# Reading an antibody interface with a DUF2007 protein, swap by swap

The target is a DUF2007 domain-containing protein from Bacteroidota, possibly a single domain of it. Its site is largely helical, with a hydrophobic patch beside a cluster of glutamates.

Target sequence: MEDVKLVFTGSAIEASFIAEILEENGIPFILRDTLDESIIAGWASGSPEDSGLIYVENNDFAKADEVIKVYLSTR

Starting antibody Fv: VH: EVQLVESGGGLVKPGGSLRLSCAASGFTGLIIQEHWVRQAPGKGLEWVSSISVILGSIYYADSVKGRFTISRDNSGNSLFLQMNSLRVEDTAVYYCARKTFKPVSDDKPEFEWNWGQGTLVTVSS VL: QSVLTQTPSASGTPGQRVTISCSGSRSNSGRYNVYWFQQFPGAAPQLLIYRNTKRPSGVPARFSGSKSDTSASLAISGLRSEDEAHYYCAAMDSSTLEFVFGGGTKVTVL

In silico complex, binder last:
């Protein structure tokens, strides 16, 4: 019964940069690499550009979304 | 060329006040955090205060809470530290520092961490 | 005393490998990324390592960082006279939301 929401989907590399920015803003997160997880589990491969996932607690979603939107505006 | 320049240091008696400024120029990219860090003569680095710029969150070391106030102007060109009720143990070189993120344009994306050259604050009778 | 504990000094001859340790706790280096800063005498600090292991542009490959649990290490391989400096580790701390520095390690090249 984890009270977390997905806040970002993208490449694992981009997710790692976003995770660093979230950390510097004091926002706890869970960073997952679904391509790496699917290889370990031995089932269908995922797409590299969608393999990086970031989850945050519900209470942090608005703050995390704001941080991520600012990051994305620099692309 | 990126540059941070501190000013406002000087000699002050205990109980006095000083206002430090840090002027920033030449920066590109996303400003993540701004910091004041101090170093007493012959001693190590001690964090003083930070602003997490995107969310506007402000943090202070316990040793300065209630006495020091960090602020920045809306342009991001200046960072300030108002220091009140100064004590002898506040004697140090005060550095400003800025963490930025350069975007994925035509170079590798990376974080940058830049420091000023420091300004000396001496608190003495 | 520092929340992050560093060995106060380390030395080596040119070409040797020198390792600097940084010991923290679950609330700081165990949870958050570790940074390393290099400071030459009379100069401002400079970023050497971020996110435990990453070198910014311009930092030579002979500098490497690692972290295991709450302990972090900075290694200098192929030690050179220009590496003589103070080295500080740093991390955020979750219990205080403060950024903390280690006490520093003076590296001497013999």
């Amino acid at each position: 019964m984890e009270d977390v929401k997905l806040v970002f989907t993208g490449s694992a590399i981009e997710a790692s940069f976003i995770a660093e920015i979230l950390e510097e803003n004091g926002i706890p997160f869970i960073l997952r690499d679904t391509l790496d997880e699917s290889i370990i589990a031995g089932w269908a491969s995922g797409s590299p550009e969608d393999s990086g996932l970031i989850y945050v607690e519900n209470n942090d979603f608005a703050k995390a979304d704001e941080v991520i939107k600012v990051y994305l505006s620099t692309r | 060329e990126v540059q941070l320049v501190e000013s406002g240091g000087g000699l002050v008696k205990p109980g006095g006040s000083l206002r430090l400024s840090c002027a920033a120029s030449g920066f590109t990219g996303l400003i993540i955090q701004e910091h004041w860090v101090r170093q007493a003569p012959g001693k190590g680095l001690e964090w003083v205060s930070s602003i997490s710029v995107i969310l506007g969150s402000i943090y202070y070391a316990d040793s300065v809470k209630g006495r020091f106030t960090i602020s920045r102007d809306n342009s991001g060109n200046s960072l300030f530290l108002q220091m009140n009720s100064l004590r002898v143990e506040d004697t140090a070189v005060y550095y400003c520092a800025r963490k930025t993120f350069k975007p994925v344009s035509d170079d590798k994306p990376e974080f940058e961490w830049n420091w000023g050259q420091g300004t000396l604050v001496t608190v003495s009778s | 005393q520092s929340v992050l504990t560093q060995t106060p000094s380390a030395s080596g001859t040119p070409g040797q490998r020198v390792t600097i340790s940084c010991s923290g706790s679950r609330s700081n280096s165990g949870r958050y990324n570790v940074y390393w800063f290099q400071q030459f005498p009379g100069a401002a600090p400079q970023l050497l390592i971020y996110r435990n292991t990453k070198r910014p542009s311009g930092v030579p490959a002979r500098f490497s960082g690692s972290k295991s649990d709450t302990s972090a290490s900075l290694a200098i391989s192929g030690l050179r006279s220009e590496d003589e400096a103070h080295y500080y580790c740093a991390a955020m701390d979750s219990s205080t939301l403060e950024f903390v520095f280690g006490g520093g390690t003076k590296v001497t090249v013999l």

Numbering runs sequentially along each chain and follows no antibody scheme. Every structure and binding change here is a computed prediction, not an experimental observation.

At the start, the heavy chain covers target F17, I21, V67, V70 and Y71, while polar groups from both chains meet target E20, E23 and E24. Each variant is compared with the parent sequence, the best design so far.

## 1. Heavy-chain L55H, F101I and P109W

The way I see it, heavy-chain L55H, F101I and P109W are a predicted loss for binding. In the parent, the leucine lies against target N25, K63, E66 and V67, the phenylalanine against F17 and Y71, and the proline against F17. The swaps may disturb this packing, but the variant has no reliable pose to show it.

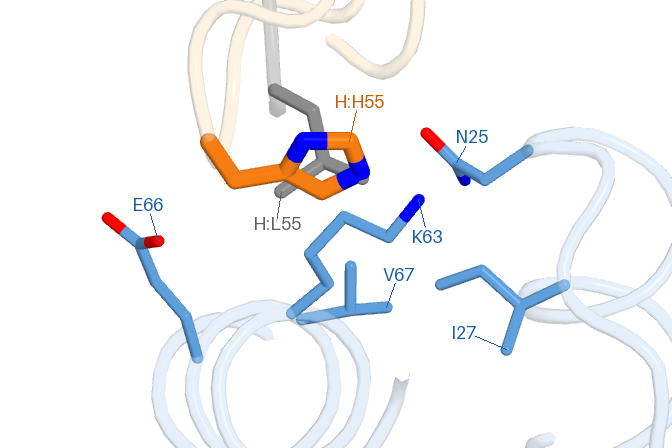
Heavy-chain L55H near target N25, K63, E66 and V67, with the old side chain gray, the new one orange and target residues blue. These views use one predicted model apiece and draw its polar contacts as dashes; the description keeps to bonds found in a majority of the models.

## 2. Heavy-chain I54A and K99A, light-chain Y32T

Should the binder carry heavy-chain I54A and K99A with light-chain Y32T, its predicted affinity falls. The original residues respectively touch target V67 and V70, form a salt bridge with E24, and rest on E23. Smaller side chains plausibly leave gaps, although their placement is uncertain.

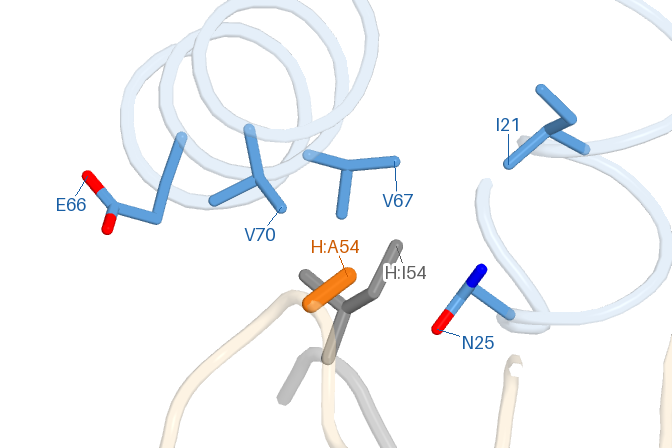
Heavy-chain I54A near target I21, V67 and V70.

## 3. Heavy-chain I32V, S52G and P103A

Here it is heavy-chain I32V, S52G and P103A under test: predicted binding holds. Valine still reaches target I21 and E24, and alanine still meets T74. Glycine gives up serine's hydrogen bond to the target E24 backbone, and heavy-chain Q33 and light-chain Y35 also lose bonds to that residue. Those bonds seem dispensable in this pose, but with no gain the parent stays.

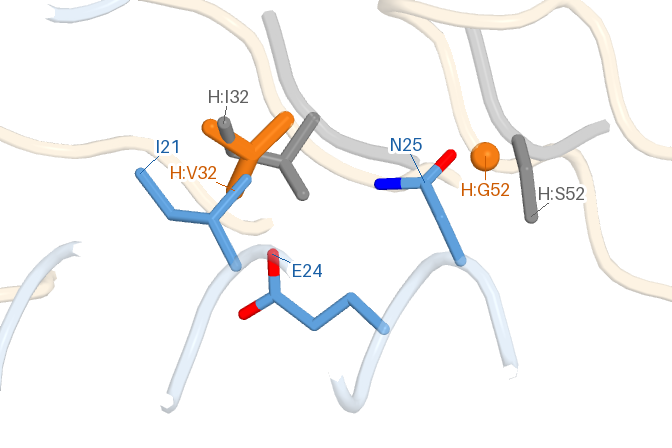
Heavy-chain I32V and S52G near target I21, E24 and N25.

## 4. Heavy-chain K99V and F111Y, light-chain Y50R

The variant is heavy-chain K99V and F111Y with light-chain Y50R; modelled binding is diminished. Valine cannot keep the salt bridge to target E24, and tyrosine adds a hydroxyl to a ring packed against F17, E20 and I21. The light-chain swap puts a charge at a framework position that only grazes target E20. No dependable pose reveals which change matters.

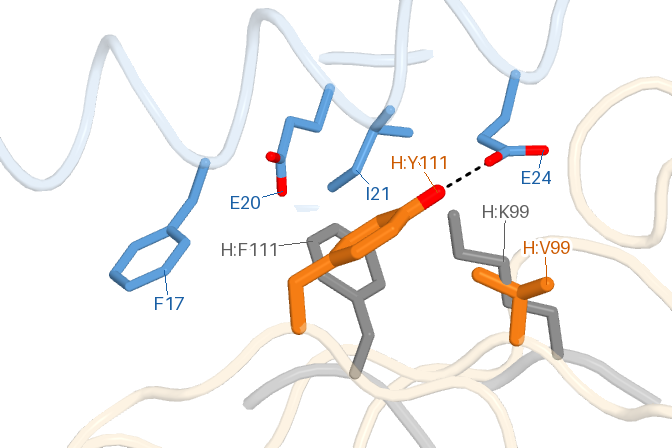
Heavy-chain F111Y and K99V near target F17, E20, I21 and E24.

## 5. Heavy-chain S52L and L55P, light-chain Y32I

With heavy-chain S52L and L55P plus light-chain Y32I, the binder is expected to hold the target less firmly. It loses the hydroxyl bonded to target E24, the leucine beside V67 and the ring against E23. Proline might also distort CDR-H2, though the complex is too uncertain to tell.

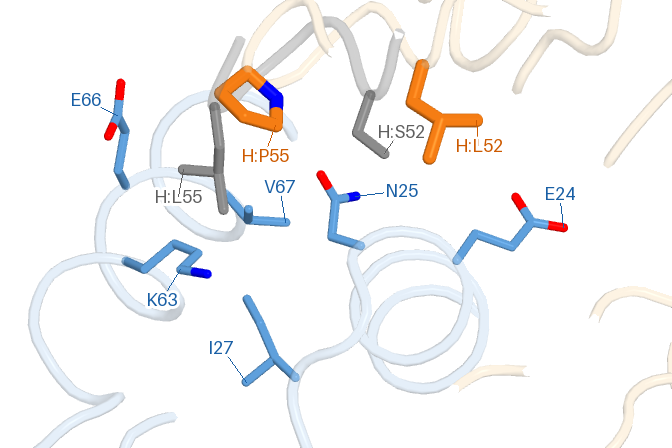
Heavy-chain L55P and S52L near target E24, N25 and V67.

## 6. Heavy-chain L55M and P103K, light-chain Y35F

Once heavy-chain L55M and P103K and light-chain Y35F are in the sequence, computed affinity is lower. Methionine is more flexible than the leucine beside target V67, lysine replaces a rigid proline on T74, and phenylalanine cannot keep tyrosine's hydrogen bond to E24. Any of these could contribute, and no trustworthy pose separates them.

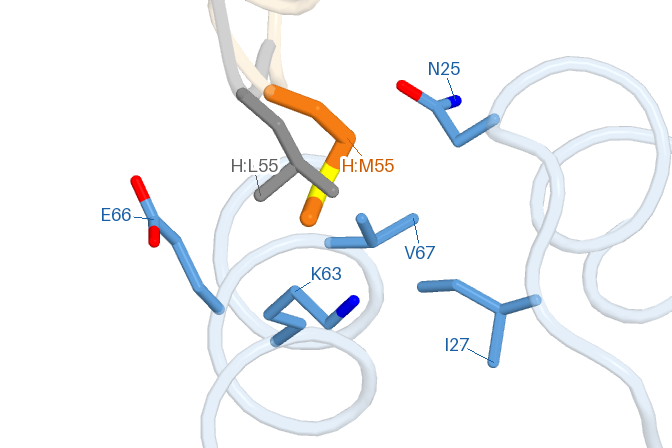
Heavy-chain L55M, laid onto the parent's pose, near target N25, E66 and V67.

## 7. Heavy-chain S52A and K99L, light-chain N33F

As I read the prediction, heavy-chain S52A and K99L with light-chain N33F are a non-event for binding. Alanine loses a hydrogen bond to target E24, while leucine keeps touching E24 without the salt bridge. The phenylalanine retains a backbone bond to target E23 and extends to E20. Added packing, including heavy-chain F101 on target I21, may offset the polar losses. The parent is unchanged.

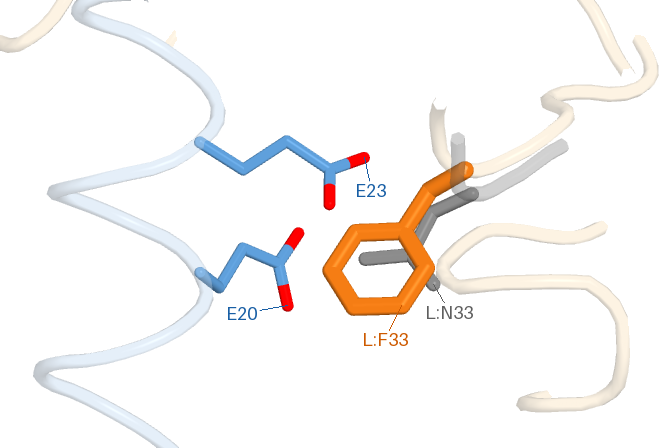
Light-chain N33F near target E20 and E23.

## 8. Heavy-chain L30K, L55E and P109V

Should the binder carry heavy-chain L30K, L55E and P109V, its affinity is predicted to fall. Judging from the parent, since the variant cannot be placed reliably, lysine brings charge next to target V70, glutamate risks repulsion from E66, and valine alters the contact with F17. Charged groups are generally costly to bury.

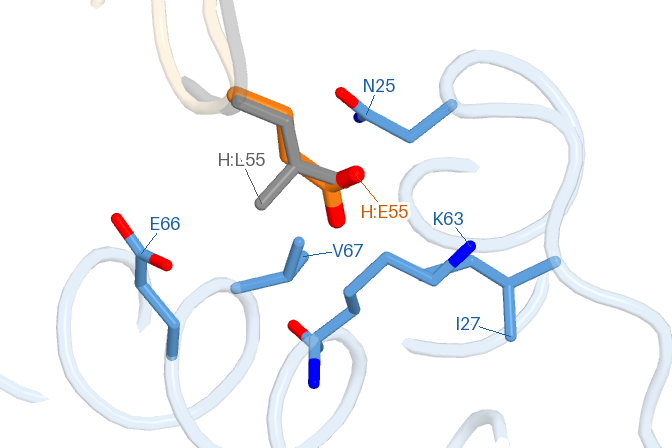
Heavy-chain L55E, laid onto the parent's pose, near target K63, E66 and V67.

## 9. Heavy-chain I54V, F101K and F111T

This time it is heavy-chain I54V, F101K and F111T: modelled binding worsens. Both phenylalanines that cover target F17 become polar, and the side chain against V67 and V70 shortens. Lost hydrophobic cover is a reasonable explanation, although no convincing pose confirms it.

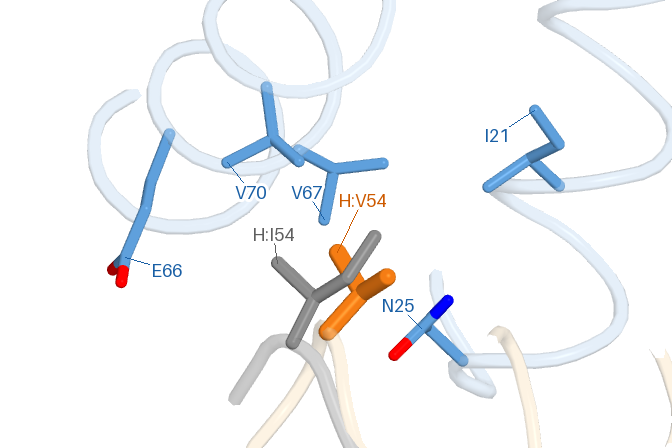
Heavy-chain I54V, laid onto the parent's pose, near target V67 and V70.

## 10. Heavy-chain F101W, light-chain N33H and M92L

The variant is heavy-chain F101W with light-chain N33H and M92L; predicted binding is preserved. Tryptophan keeps target F17 and Y71, adds I21 and hydrogen-bonds to E20. Histidine still bonds to target E23, though the backbone bond goes, and leucine merely brushes G26. Elsewhere, heavy-chain L30 leaves target V70. Gains and losses appear to cancel, and the parent stays.

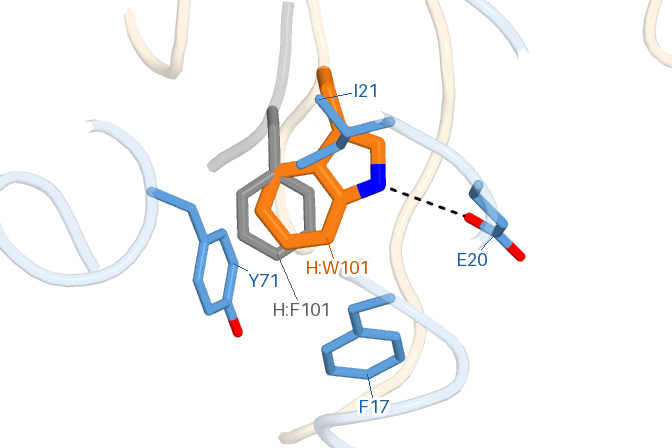
Heavy-chain F101W near target F17, E20, I21 and Y71.

## 11. Heavy-chain L30W, S52I and L55N

With heavy-chain L30W, S52I and L55N, the binder's predicted grip loosens. Bulkier residues arrive beside target V70 and E24, and a polar amide replaces the leucine against V67. Crowding or poorer hydrophobic packing could be responsible, but the new contacts are unresolved.

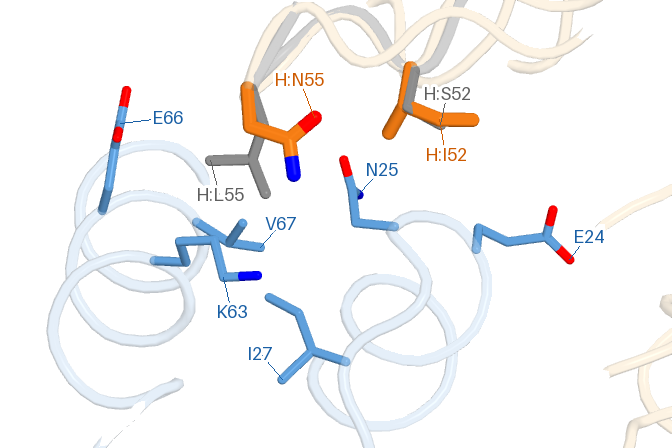
Heavy-chain L55N and S52I, laid onto the parent's pose, near target E24, N25 and V67.

## 12. Heavy-chain S52R and F111L, light-chain R51T

Once heavy-chain S52R and F111L and light-chain R51T are in place, computed affinity is about unchanged. All three new residues make only glancing contact, giving up a hydrogen bond to target E24, packing on F17, E20 and I21, and a salt bridge to E20. Heavy-chain F101 spreads onto target E20 and I21 and may compensate, but the contacts do not fully explain this tolerance. The swaps are not kept.

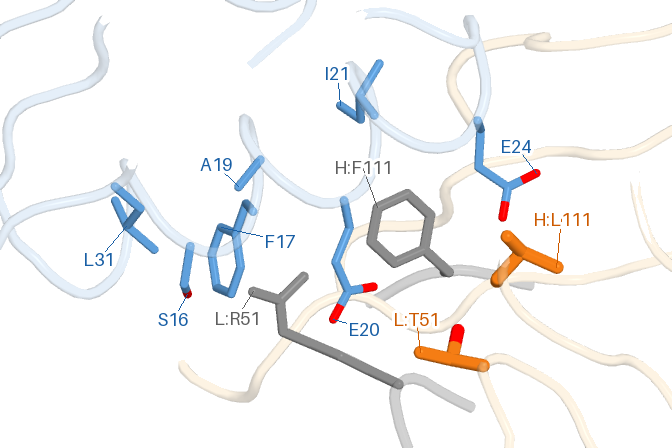
Light-chain R51T and heavy-chain F111L near target F17, E20, I21 and E24.

## 13. Heavy-chain P109I, light-chain Y32F and F99Y

The way I see it, heavy-chain P109I with light-chain Y32F and F99Y is a large predicted gain for binding. Light-chain F99 has no stable contact in the parent, whereas tyrosine, with its added hydroxyl, hydrogen-bonds to target E23 and lies against it. The pose shifts: the ring at light-chain 32 moves from target E23 to the G26, I27 and P28 loop, and heavy-chain 109 trades target F17 for I13.

Heavy-chain L30 and I32 lose some packing. Still, a hydroxyl facing a carboxylate and a plain ring facing a nonpolar loop are both good chemical matches, though no swap can be credited alone. This variant becomes the parent sequence.

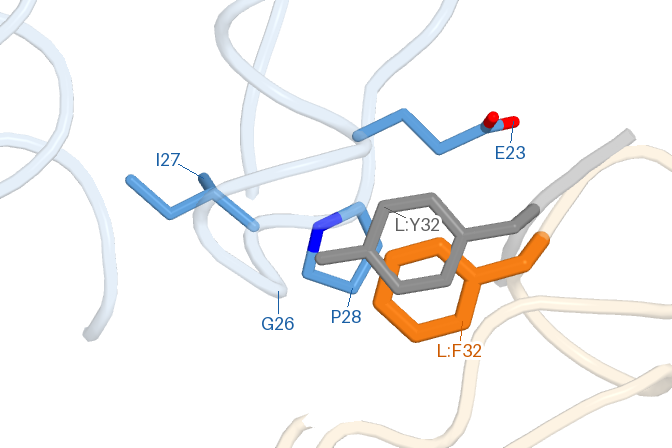
Light-chain Y32F near target E23, G26, I27 and P28, with the earlier binder laid onto the variant's pose.

## 14. Heavy-chain L55S and D106H, light-chain Y35V

Should the binder carry heavy-chain L55S and D106H with light-chain Y35V, its predicted affinity falls sharply. In this parent, heavy-chain L55 sits on target I21 and Y71; serine instead bonds to E24. Valine loses light-chain Y35's hydrogen bond and packing with target E23, while heavy-chain 106 only skims target I13 either way. The new bond apparently cannot repay these losses.

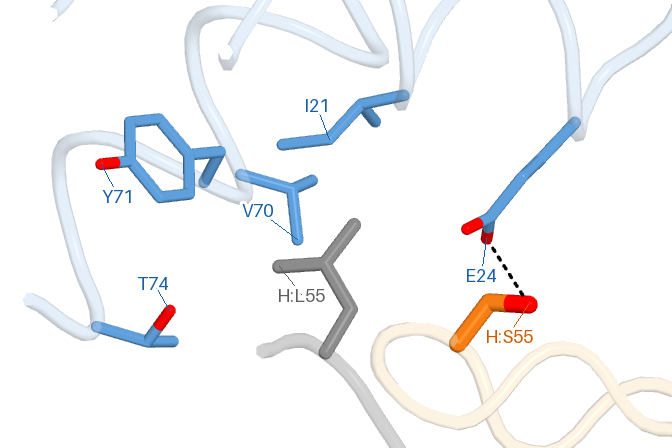
Heavy-chain L55S near target I21, E24 and Y71.

## 15. Heavy-chain F101K, light-chain R31S and N33F

Now it is heavy-chain F101K with light-chain R31S and N33F: modelled binding worsens greatly. In a shifted pose, lysine abandons the ring's contacts with target S16, F17 and E20 and bonds to Y71 and T74. Serine loses arginine's packing on target P28 and its salt bridges to E57 and D60. Light-chain F33 gains target E20, but the lost ring and ion pairs probably weigh more.

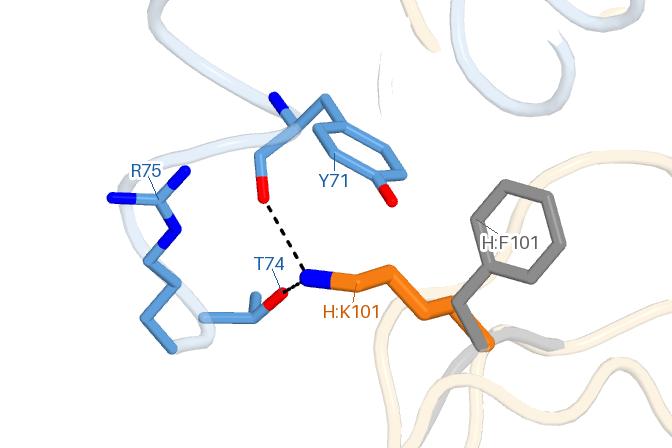
Heavy-chain F101K near target Y71, T74 and R75, with the earlier binder laid onto the variant's pose.

## 16. Heavy-chain Q33F, light-chain R31H and Y99L

The variant is heavy-chain Q33F with light-chain R31H and Y99L; expected binding is diminished. The binder repositions, and phenylalanine meets target N25. Histidine bonds to target E23 in place of arginine's salt bridges to E57 and D60, while leucine loses tyrosine's hold on E23. This suggests that the parent's partners suit these acidic residues better.

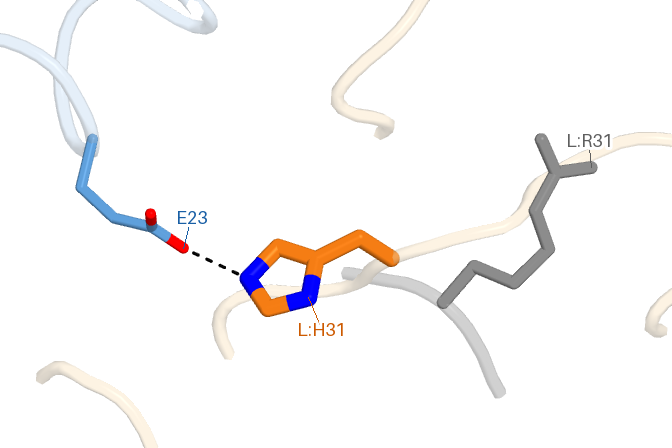
Light-chain R31H near target E23, with the earlier binder laid onto the variant's pose.

## 17. Heavy-chain Q33S and I109L, light-chain N33F

With heavy-chain Q33S and I109L plus light-chain N33F, the binder is predicted to hold the target more firmly. The pose shifts, serine hydrogen-bonds to target E24 where glutamine hardly makes contact, and heavy-chain 109 returns from target I13 to F17. Replacing a scarcely engaged asparagine, light-chain F33 lies across target A19, E20, E23, F29 and L31, with a backbone bond to E23.

Light-chain N33F also appears in variants 7 and 15 without an overall gain, so any benefit probably depends on the pose and accompanying swaps. All three swaps are kept.

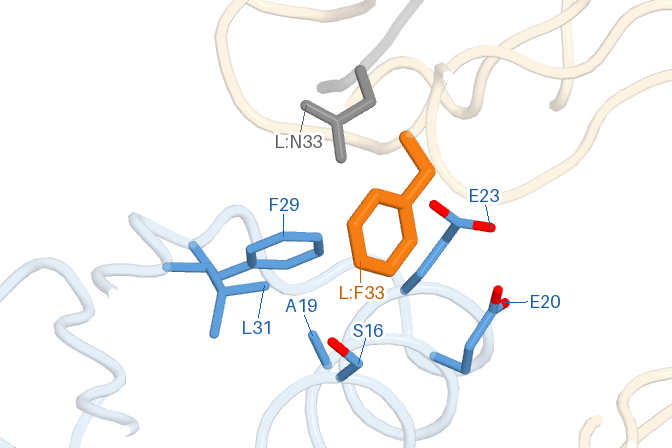
Light-chain N33F near target A19, E20, E23, F29 and L31.

## What this target wants

Variant 17 is the best overall and is predicted to bind far better than the start, with moderate confidence in its interface. It carries heavy-chain Q33S and P109L and light-chain Y32F, N33F and F99Y.

Final sequence: VH: EVQLVESGGGLVKPGGSLRLSCAASGFTGLIISEHWVRQAPGKGLEWVSSISVILGSIYYADSVKGRFTISRDNSGNSLFLQMNSLRVEDTAVYYCARKTFKPVSDDKLEFEWNWGQGTLVTVSS VL: QSVLTQTPSASGTPGQRVTISCSGSRSNSGRFFVYWFQQFPGAAPQLLIYRNTKRPSGVPARFSGSKSDTSASLAISGLRSEDEAHYYCAAMDSSTLEYVFGGGTKVTVL

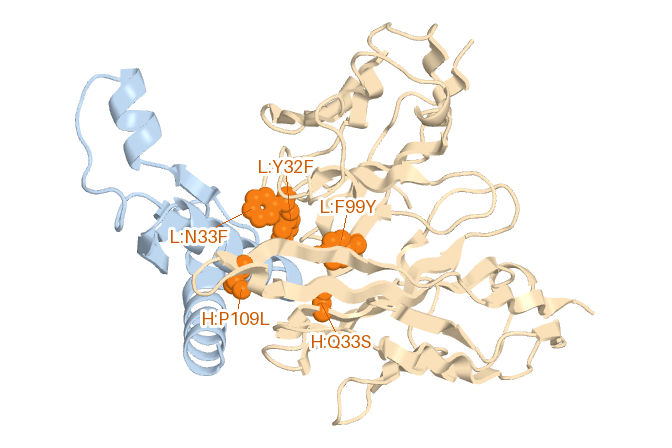
The final complex, with the target pale blue, the binder pale orange and side chains that differ from the start as orange spheres.

The predictions favor hydrophobic cover on the target's helices: an aromatic ring at heavy-chain 101 over target F17, I21 and Y71, and aliphatic residues at heavy-chain 54 and 55 near target V67 and V70. Phenylalanines at light-chain 32 and 33 extend that cover around target P28 and F29.

For the acidic residues, they favor hydroxyls at light-chain 35 and 99 and heavy-chain 33, facing target E20, E23 and E24, and arginine at light-chain 31, facing target E57. The salt bridges from heavy-chain K99 and light-chain R51 look more negotiable, at least in the starting pose.

Because swaps come in groups, each positional lesson is an inference. Even so, the predictions argue against lysine at heavy-chain 101, against removing light-chain R31, Y35 or Y99, and most consistently against replacing heavy-chain L55, since every variant that does so fares worse.